The target was the small subunit of NADH-dependent nitrite reductase, or possibly one domain of it. The site lay mainly on β-strands near its N-terminus, with adjoining loop and helical residues, and the binder was a 118-residue nanobody. All structures and binding outcomes described here came from computation rather than experiment.

Target sequence: MENNWIAIGHIDDIPLRGARCVKTPQGKIAVFRTAENEVFAIEDHCPHKGGPLSQGIVHGKAVTCPLHNWVISLESGKALGADEGAVATIDIRNEAGALSIRLTHQMMAAAE

Starting nanobody: QVQLVESGGGLVQPGGSLRLSCAASGFTVSDFINNWYRQVPGQGLEWVTSIGKDGRIHYADSVKGRFTVSRDNPKSTVSLQMNSLKPEDTGVYYCMAVSKGEDIVLHWGQGTQVTVSS

Numbering is sequential along each chain. Initially, the binder's CDR3 ran along target residues R20 to T24, while framework residues Y37, L45 and W108 met target N4, I6, A7, P25 and M108. Each mutant was made from, and compared with, the incumbent, the best design so far.

## Mutant 1

G to L at position 101 and I to G at position 104 appeared highly unfavorable to predicted binding. No reliable pose emerged. Binder I104 had packed against target R20 and V22 while its backbone hydrogen-bonded to C21 and K23. Glycine removes that packing and may loosen the strand pairing, although leucine at the flexible position 101 could also have contributed.

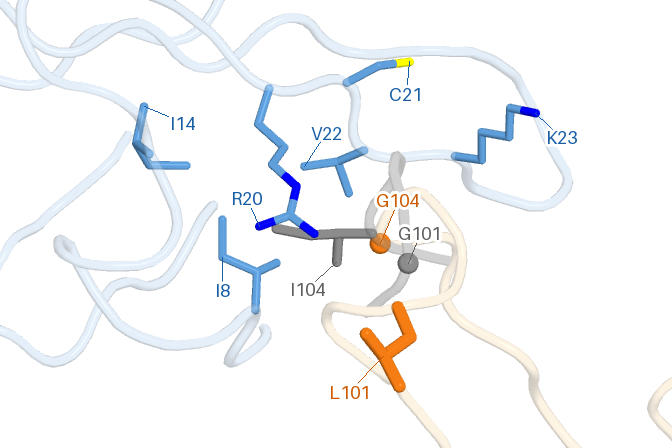
Positions 104 (I to G) and 101 (G to L), overlaid on the earlier pose near target R20 to K23, with old side chains gray, new ones orange and target residues blue. In every panel, a dashed line is a polar contact in that particular model; the text counts only contacts that most of the models share.

## Mutant 2

D to Q at position 103, I to L at position 104 and V to P at position 105 left a much weaker predicted binder, without a dependable pose. Glutamine cannot reproduce binder D103's salt bridge to target K23, and leucine and proline favor strands less than the β-branched residues they replaced.

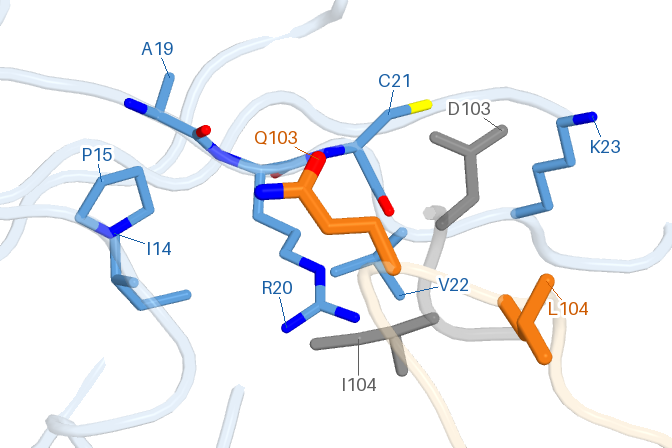
Positions 104 (I to L) and 103 (D to Q), overlaid on the earlier pose near target R20 to K23.

## Mutant 3

With K to R at position 100, I to D at position 104 and L to I at position 106, computed binding was far inferior to the incumbent's. The complex could not be modelled confidently. Two substitutions were conservative, leaving the charge introduced beside hydrophobic target V22 as the likeliest cause.

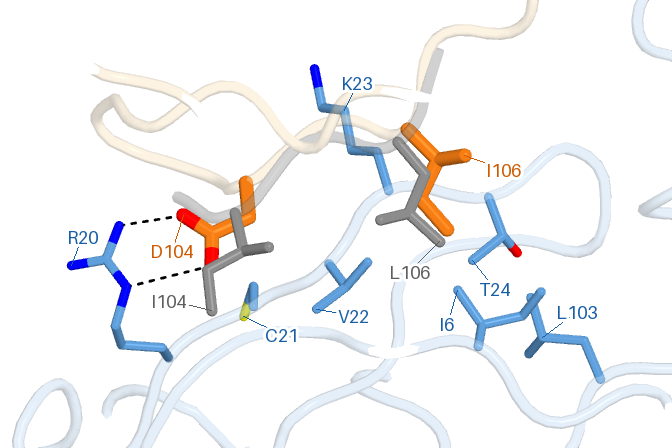
Positions 104 (I to D) and 106 (L to I) near target V22 to T24.

## Mutant 4

With K to P at position 100 and V to E at position 105, the binder was expected to bind much less tightly. Binder E105 formed a salt bridge with target K23, while D103 switched from K23 to K28. Proline lost both packing and charge pairing with target D13, and may have constrained the loop unfavorably.

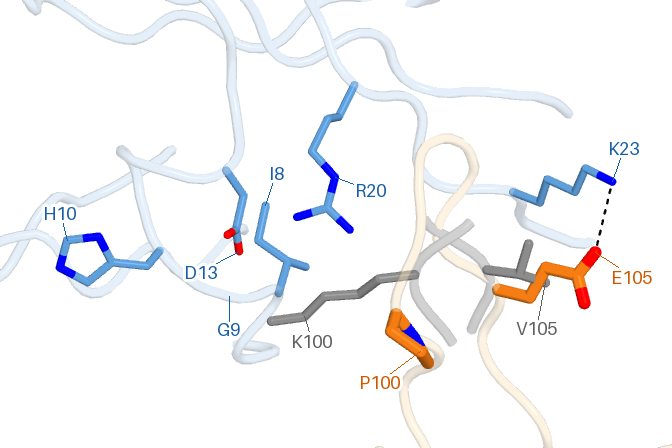
Positions 100 (K to P) and 105 (V to E) with target D13, R20 and K23.

## Mutant 5

I to L at position 33, H to R at position 58 and G to I at position 101 appeared favorable to predicted binding, and this mutant became the incumbent. In CDR1, L33 now grazed target A7 and G9. Neither R58 in CDR2 nor I101 made steady contact, and binder K100 took over position 101's backbone hydrogen bond to target R20. These small shifts did not clearly explain the gain.

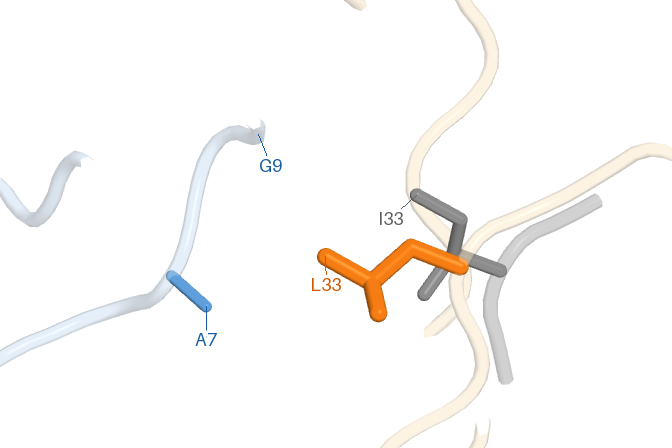
Position 33 (I to L) beside target A7 and G9.

## Mutant 6

L to H at position 33, I to Y at position 101 and L to R at position 106 left a far weaker predicted binder that had no convincing pose. Binder L106 had packed on target T24 and paired with the K23 backbone. Polar replacements there and at position 33 may have suited their surroundings poorly.

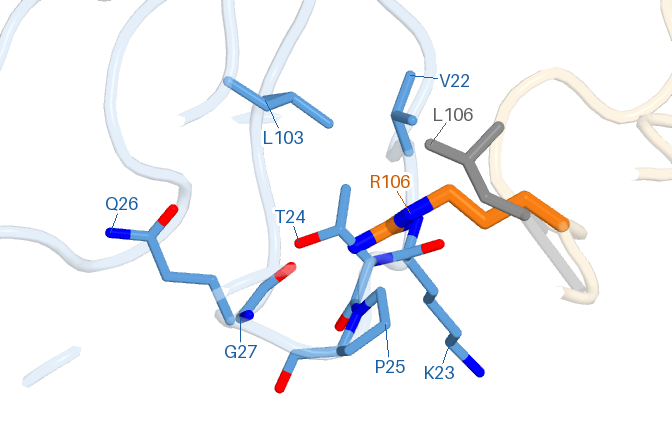
Position 106 (L to R), overlaid on the earlier pose near target V22 to P25.

## Mutant 7

The mutant with L to T at position 33 and D to N at position 103 was inferior to the incumbent in computed binding. Binder N103 still packed on target C21 and K23 but, being neutral, lost the salt bridge. T33 made no steady contact, and binder V98 left target I8. Any of these losses could have mattered.

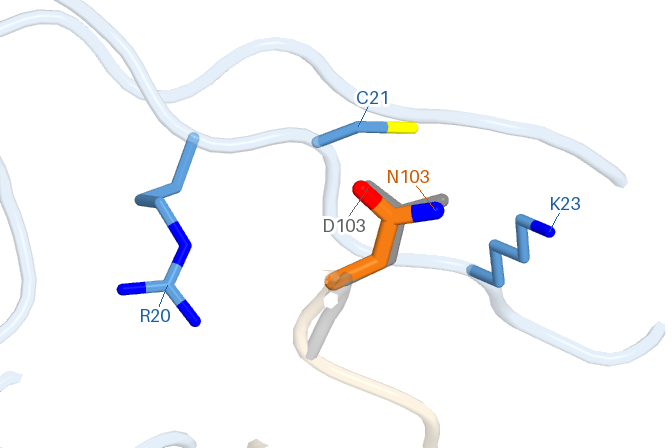
Position 103 (D to N) with target R20, C21 and K23.

## Mutant 8

With V to R at position 98, E to L at position 102 and I to G at position 104, much looser binding was expected. No pose was assigned with confidence. Binder V98 and I104 had covered target I8 and V22, respectively, and neither arginine nor glycine seemed suited to that nonpolar surface.

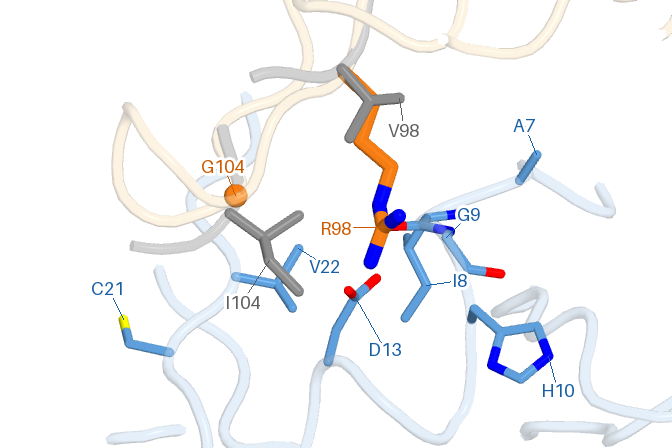
Positions 104 (I to G) and 98 (V to R), overlaid on the earlier pose near target I8 and V22.

## Mutant 9

I to L at position 57, I to G at position 104 and V to I at position 105 seemed strongly unfavorable to modelled binding, and the pose was uncertain. Binder I57 had made no steady contact, and isoleucine resembles the valine that packed on target K23, so suspicion fell on the glycine.

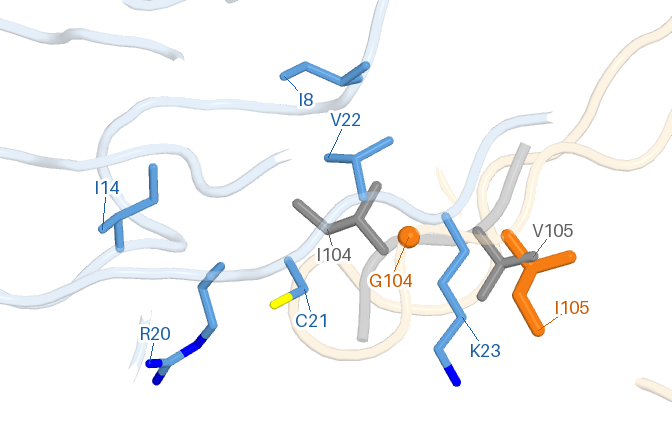
Positions 104 (I to G) and 105 (V to I) near target R20 to K23.

## Mutant 10

L to I at position 33 and I to T at position 104 left a much weaker predicted binder, lacking a reliable pose. The starting design had accommodated I33, which implicated T104. Threonine retains β-branching but offers less nonpolar surface to target R20 and V22.

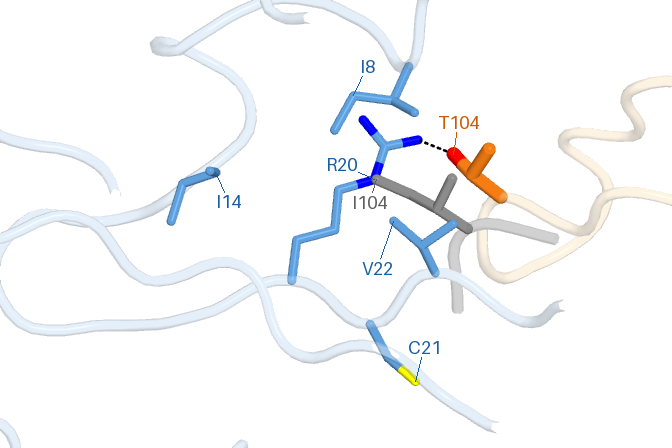
Position 104 (I to T) beside target I8, R20 and V22.

## Mutant 11

The mutant with K to L at position 100 and E to R at position 102 was superior in computed binding and became the incumbent. Binder L100 packed on target D13 without a salt bridge, R102 only grazed target R20, and both positions lost backbone hydrogen bonds to R20. Elsewhere, binder Y37 gained a hydrogen bond to the target W5 backbone, and R58 packed on target A98. Binder D103 exchanged target K23 for K28, and L106 lost its backbone pairing with K23. The benefit may have come from this overall resettling.

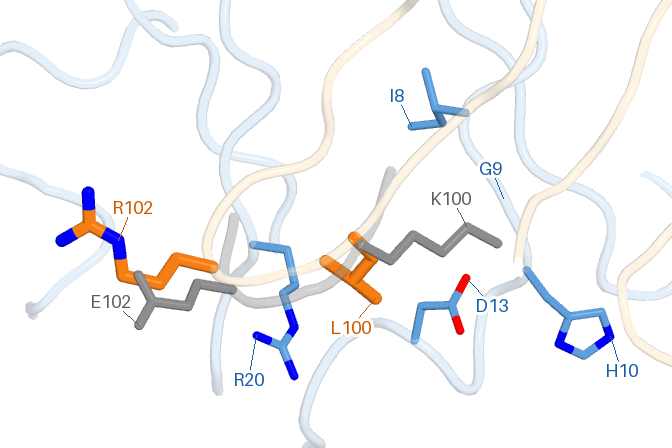
Positions 100 (K to L) and 102 (E to R) with target I8, D13 and R20.

## Mutant 12

With N to D at position 35, S to G at position 50 and R to K at position 56, far looser binding was expected, and no trustworthy pose resulted. Binder N35 and S50 had only brushed target A7, and R56 target H10 and A96. Such light contacts did not explain the loss.

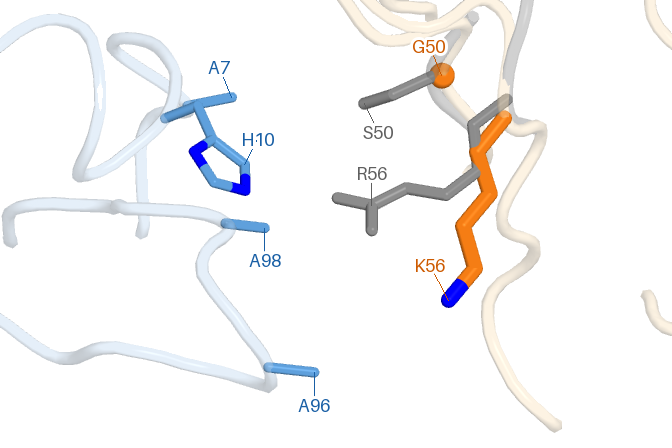
Positions 56 (R to K) and 50 (S to G), overlaid on the earlier pose near target A7, H10 and A96.

## Mutant 13

S to D at position 50, R to I at position 56 and L to F at position 100 appeared highly unfavorable to predicted binding. Binder F100 added packing on target I8 and G9, but I56 made no steady contact, and mutant 11's new contacts with target W5, A98 and K28 disappeared. The charge of binder D50 beside nonpolar target A7 may also have been costly.

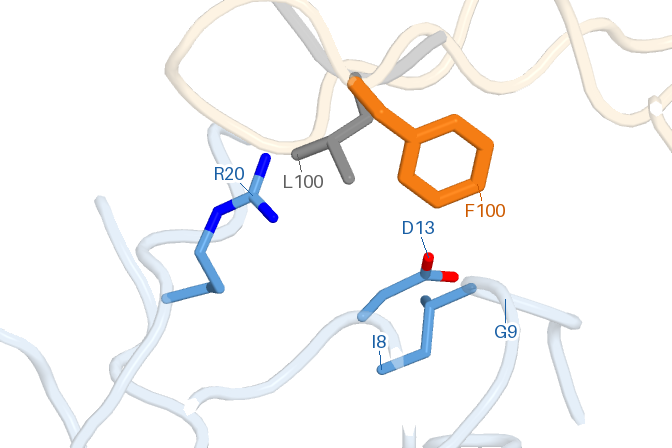
Position 100 (L to F) with target I8, G9, D13 and R20.

## Mutant 14

V to K at position 98 and I to L at position 104 left a far weaker predicted binder with no credible pose. Both original side chains had packed on target I8, a fit that lysine's charge or leucine's different branching could have disrupted.

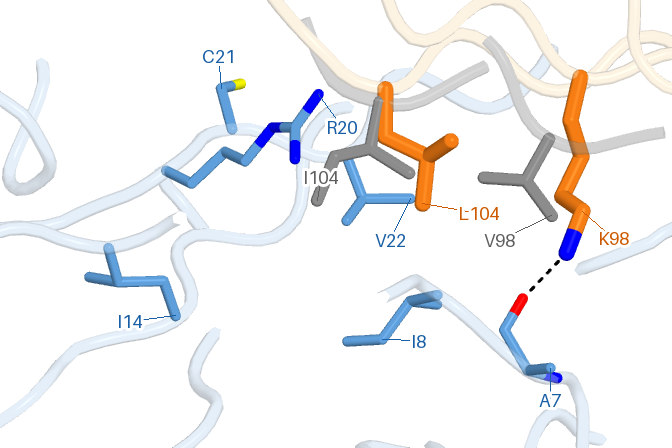
Positions 104 (I to L) and 98 (V to K) near target I8 and V22.

## Mutant 15

With L to Q at position 33, R to D at position 56 and R to K at position 58, computed binding was markedly inferior. Binder Q33 hydrogen-bonded to the target A7 backbone, but the pose shifted and neither CDR2 replacement made steady contact. Binder Y37 lost its bond to A7, and L45 its backbone pairing with target N4, probably outweighing the new bond.

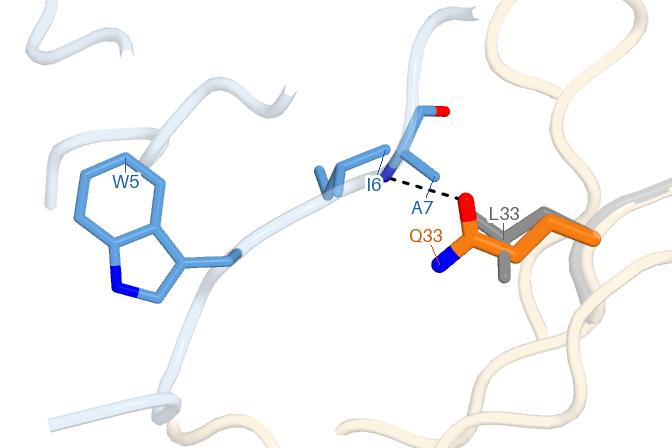
Position 33 (L to Q) near target W5 to A7, with the old binder overlaid on the new pose.

## Mutant 16

With N to V at position 35, L to E at position 100 and D to S at position 103, much looser binding was expected, and the pose was unresolved. Glutamate would plausibly repel target D13, while serine could not maintain the salt bridge to target K28.

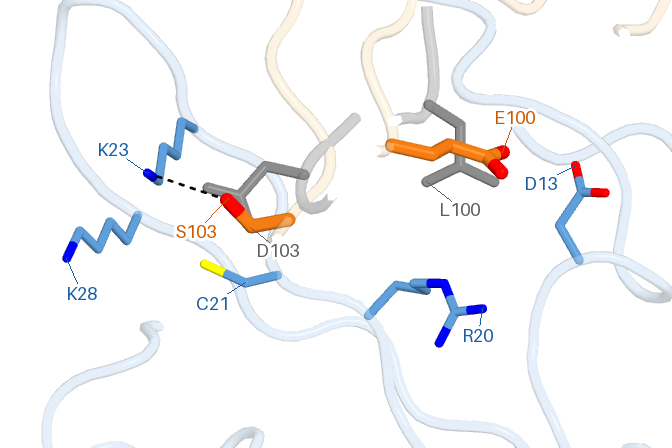
Positions 103 (D to S) and 100 (L to E) with target D13, K23 and K28.

## Mutant 17

L to F at position 33, V to I at position 98 and I to G at position 104 seemed unfavorable to predicted binding. Binder G104 kept only the backbone pairing with target K23, and D103 lost its salt bridge. However, binder F33 spread over target A7 to G9, and I98 reached target V22. That packing may explain why this mutant, unlike earlier ones carrying G104, retained a pose and lost less.

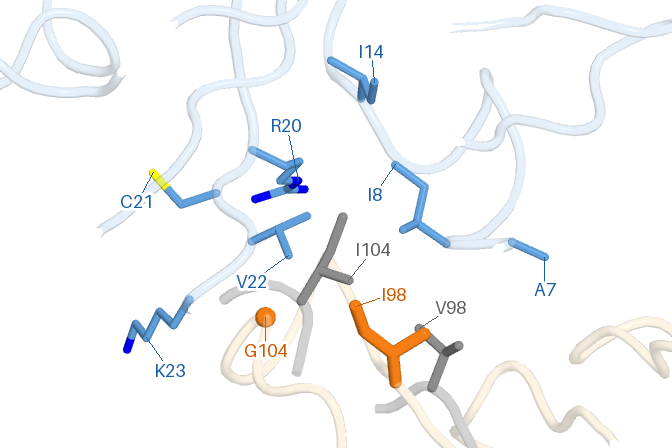
Positions 104 (I to G) and 98 (V to I) near target I8, V22 and K23.

## Mutant 18

L to Q at position 33, R to L at position 56 and D to S at position 103 left a much weaker predicted binder, with no dependable pose. Leucine's nonpolar contact with target A7 and the charge pairing with target K28 were changed together, so their effects could not be separated.

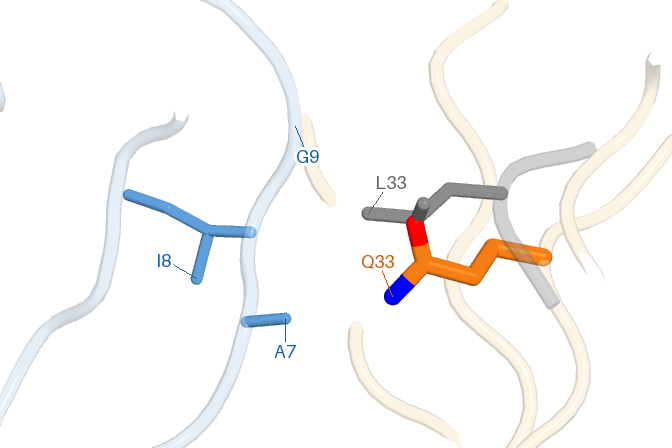
Position 33 (L to Q) beside target A7, I8 and G9.

## The final design

Mutant 11 was the best overall, with a confidently modelled interface and far better predicted binding than the start. It carried L33, R58 and I101 from mutant 5, plus L100 and R102.

Final nanobody: QVQLVESGGGLVQPGGSLRLSCAASGFTVSDFLNNWYRQVPGQGLEWVTSIGKDGRIRYADSVKGRFTVSRDNPKSTVSLQMNSLKPEDTGVYYCMAVSLIRDIVLHWGQGTQVTVSS

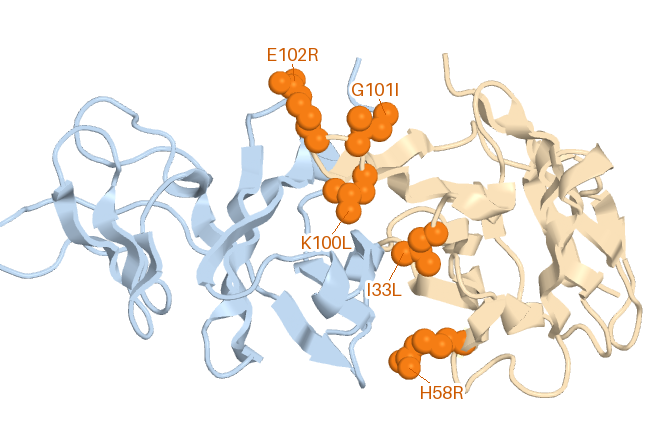
The final complex, with the target pale blue, the binder pale orange and side chains differing from the start as orange spheres.

The predictions favored a CDR3 strand paired with the target backbone at C21 and K23, anchored by binder I104 against target I8, R20 and V22. Every mutant that replaced this isoleucine fared worse, although none changed it alone. Nonpolar binder residues completed the packing: L33 on target A7, V98 on I8, L100 on D13, V105 on K23, and L106 and W108 on I6. Framework Y37 hydrogen-bonded to the target backbone at W5 and A7, and L45 to N4.

Around this core, the models favored an acid at binder position 103 for target K28 or K23, K53 paired with target D13, and R58 against target A98. They argued against charges beside target A7, I8 and V22, an acid facing D13, proline in CDR3, and new contacts gained at the expense of established backbone hydrogen bonds. Because substitutions always came in groups, these preferences remained inferences.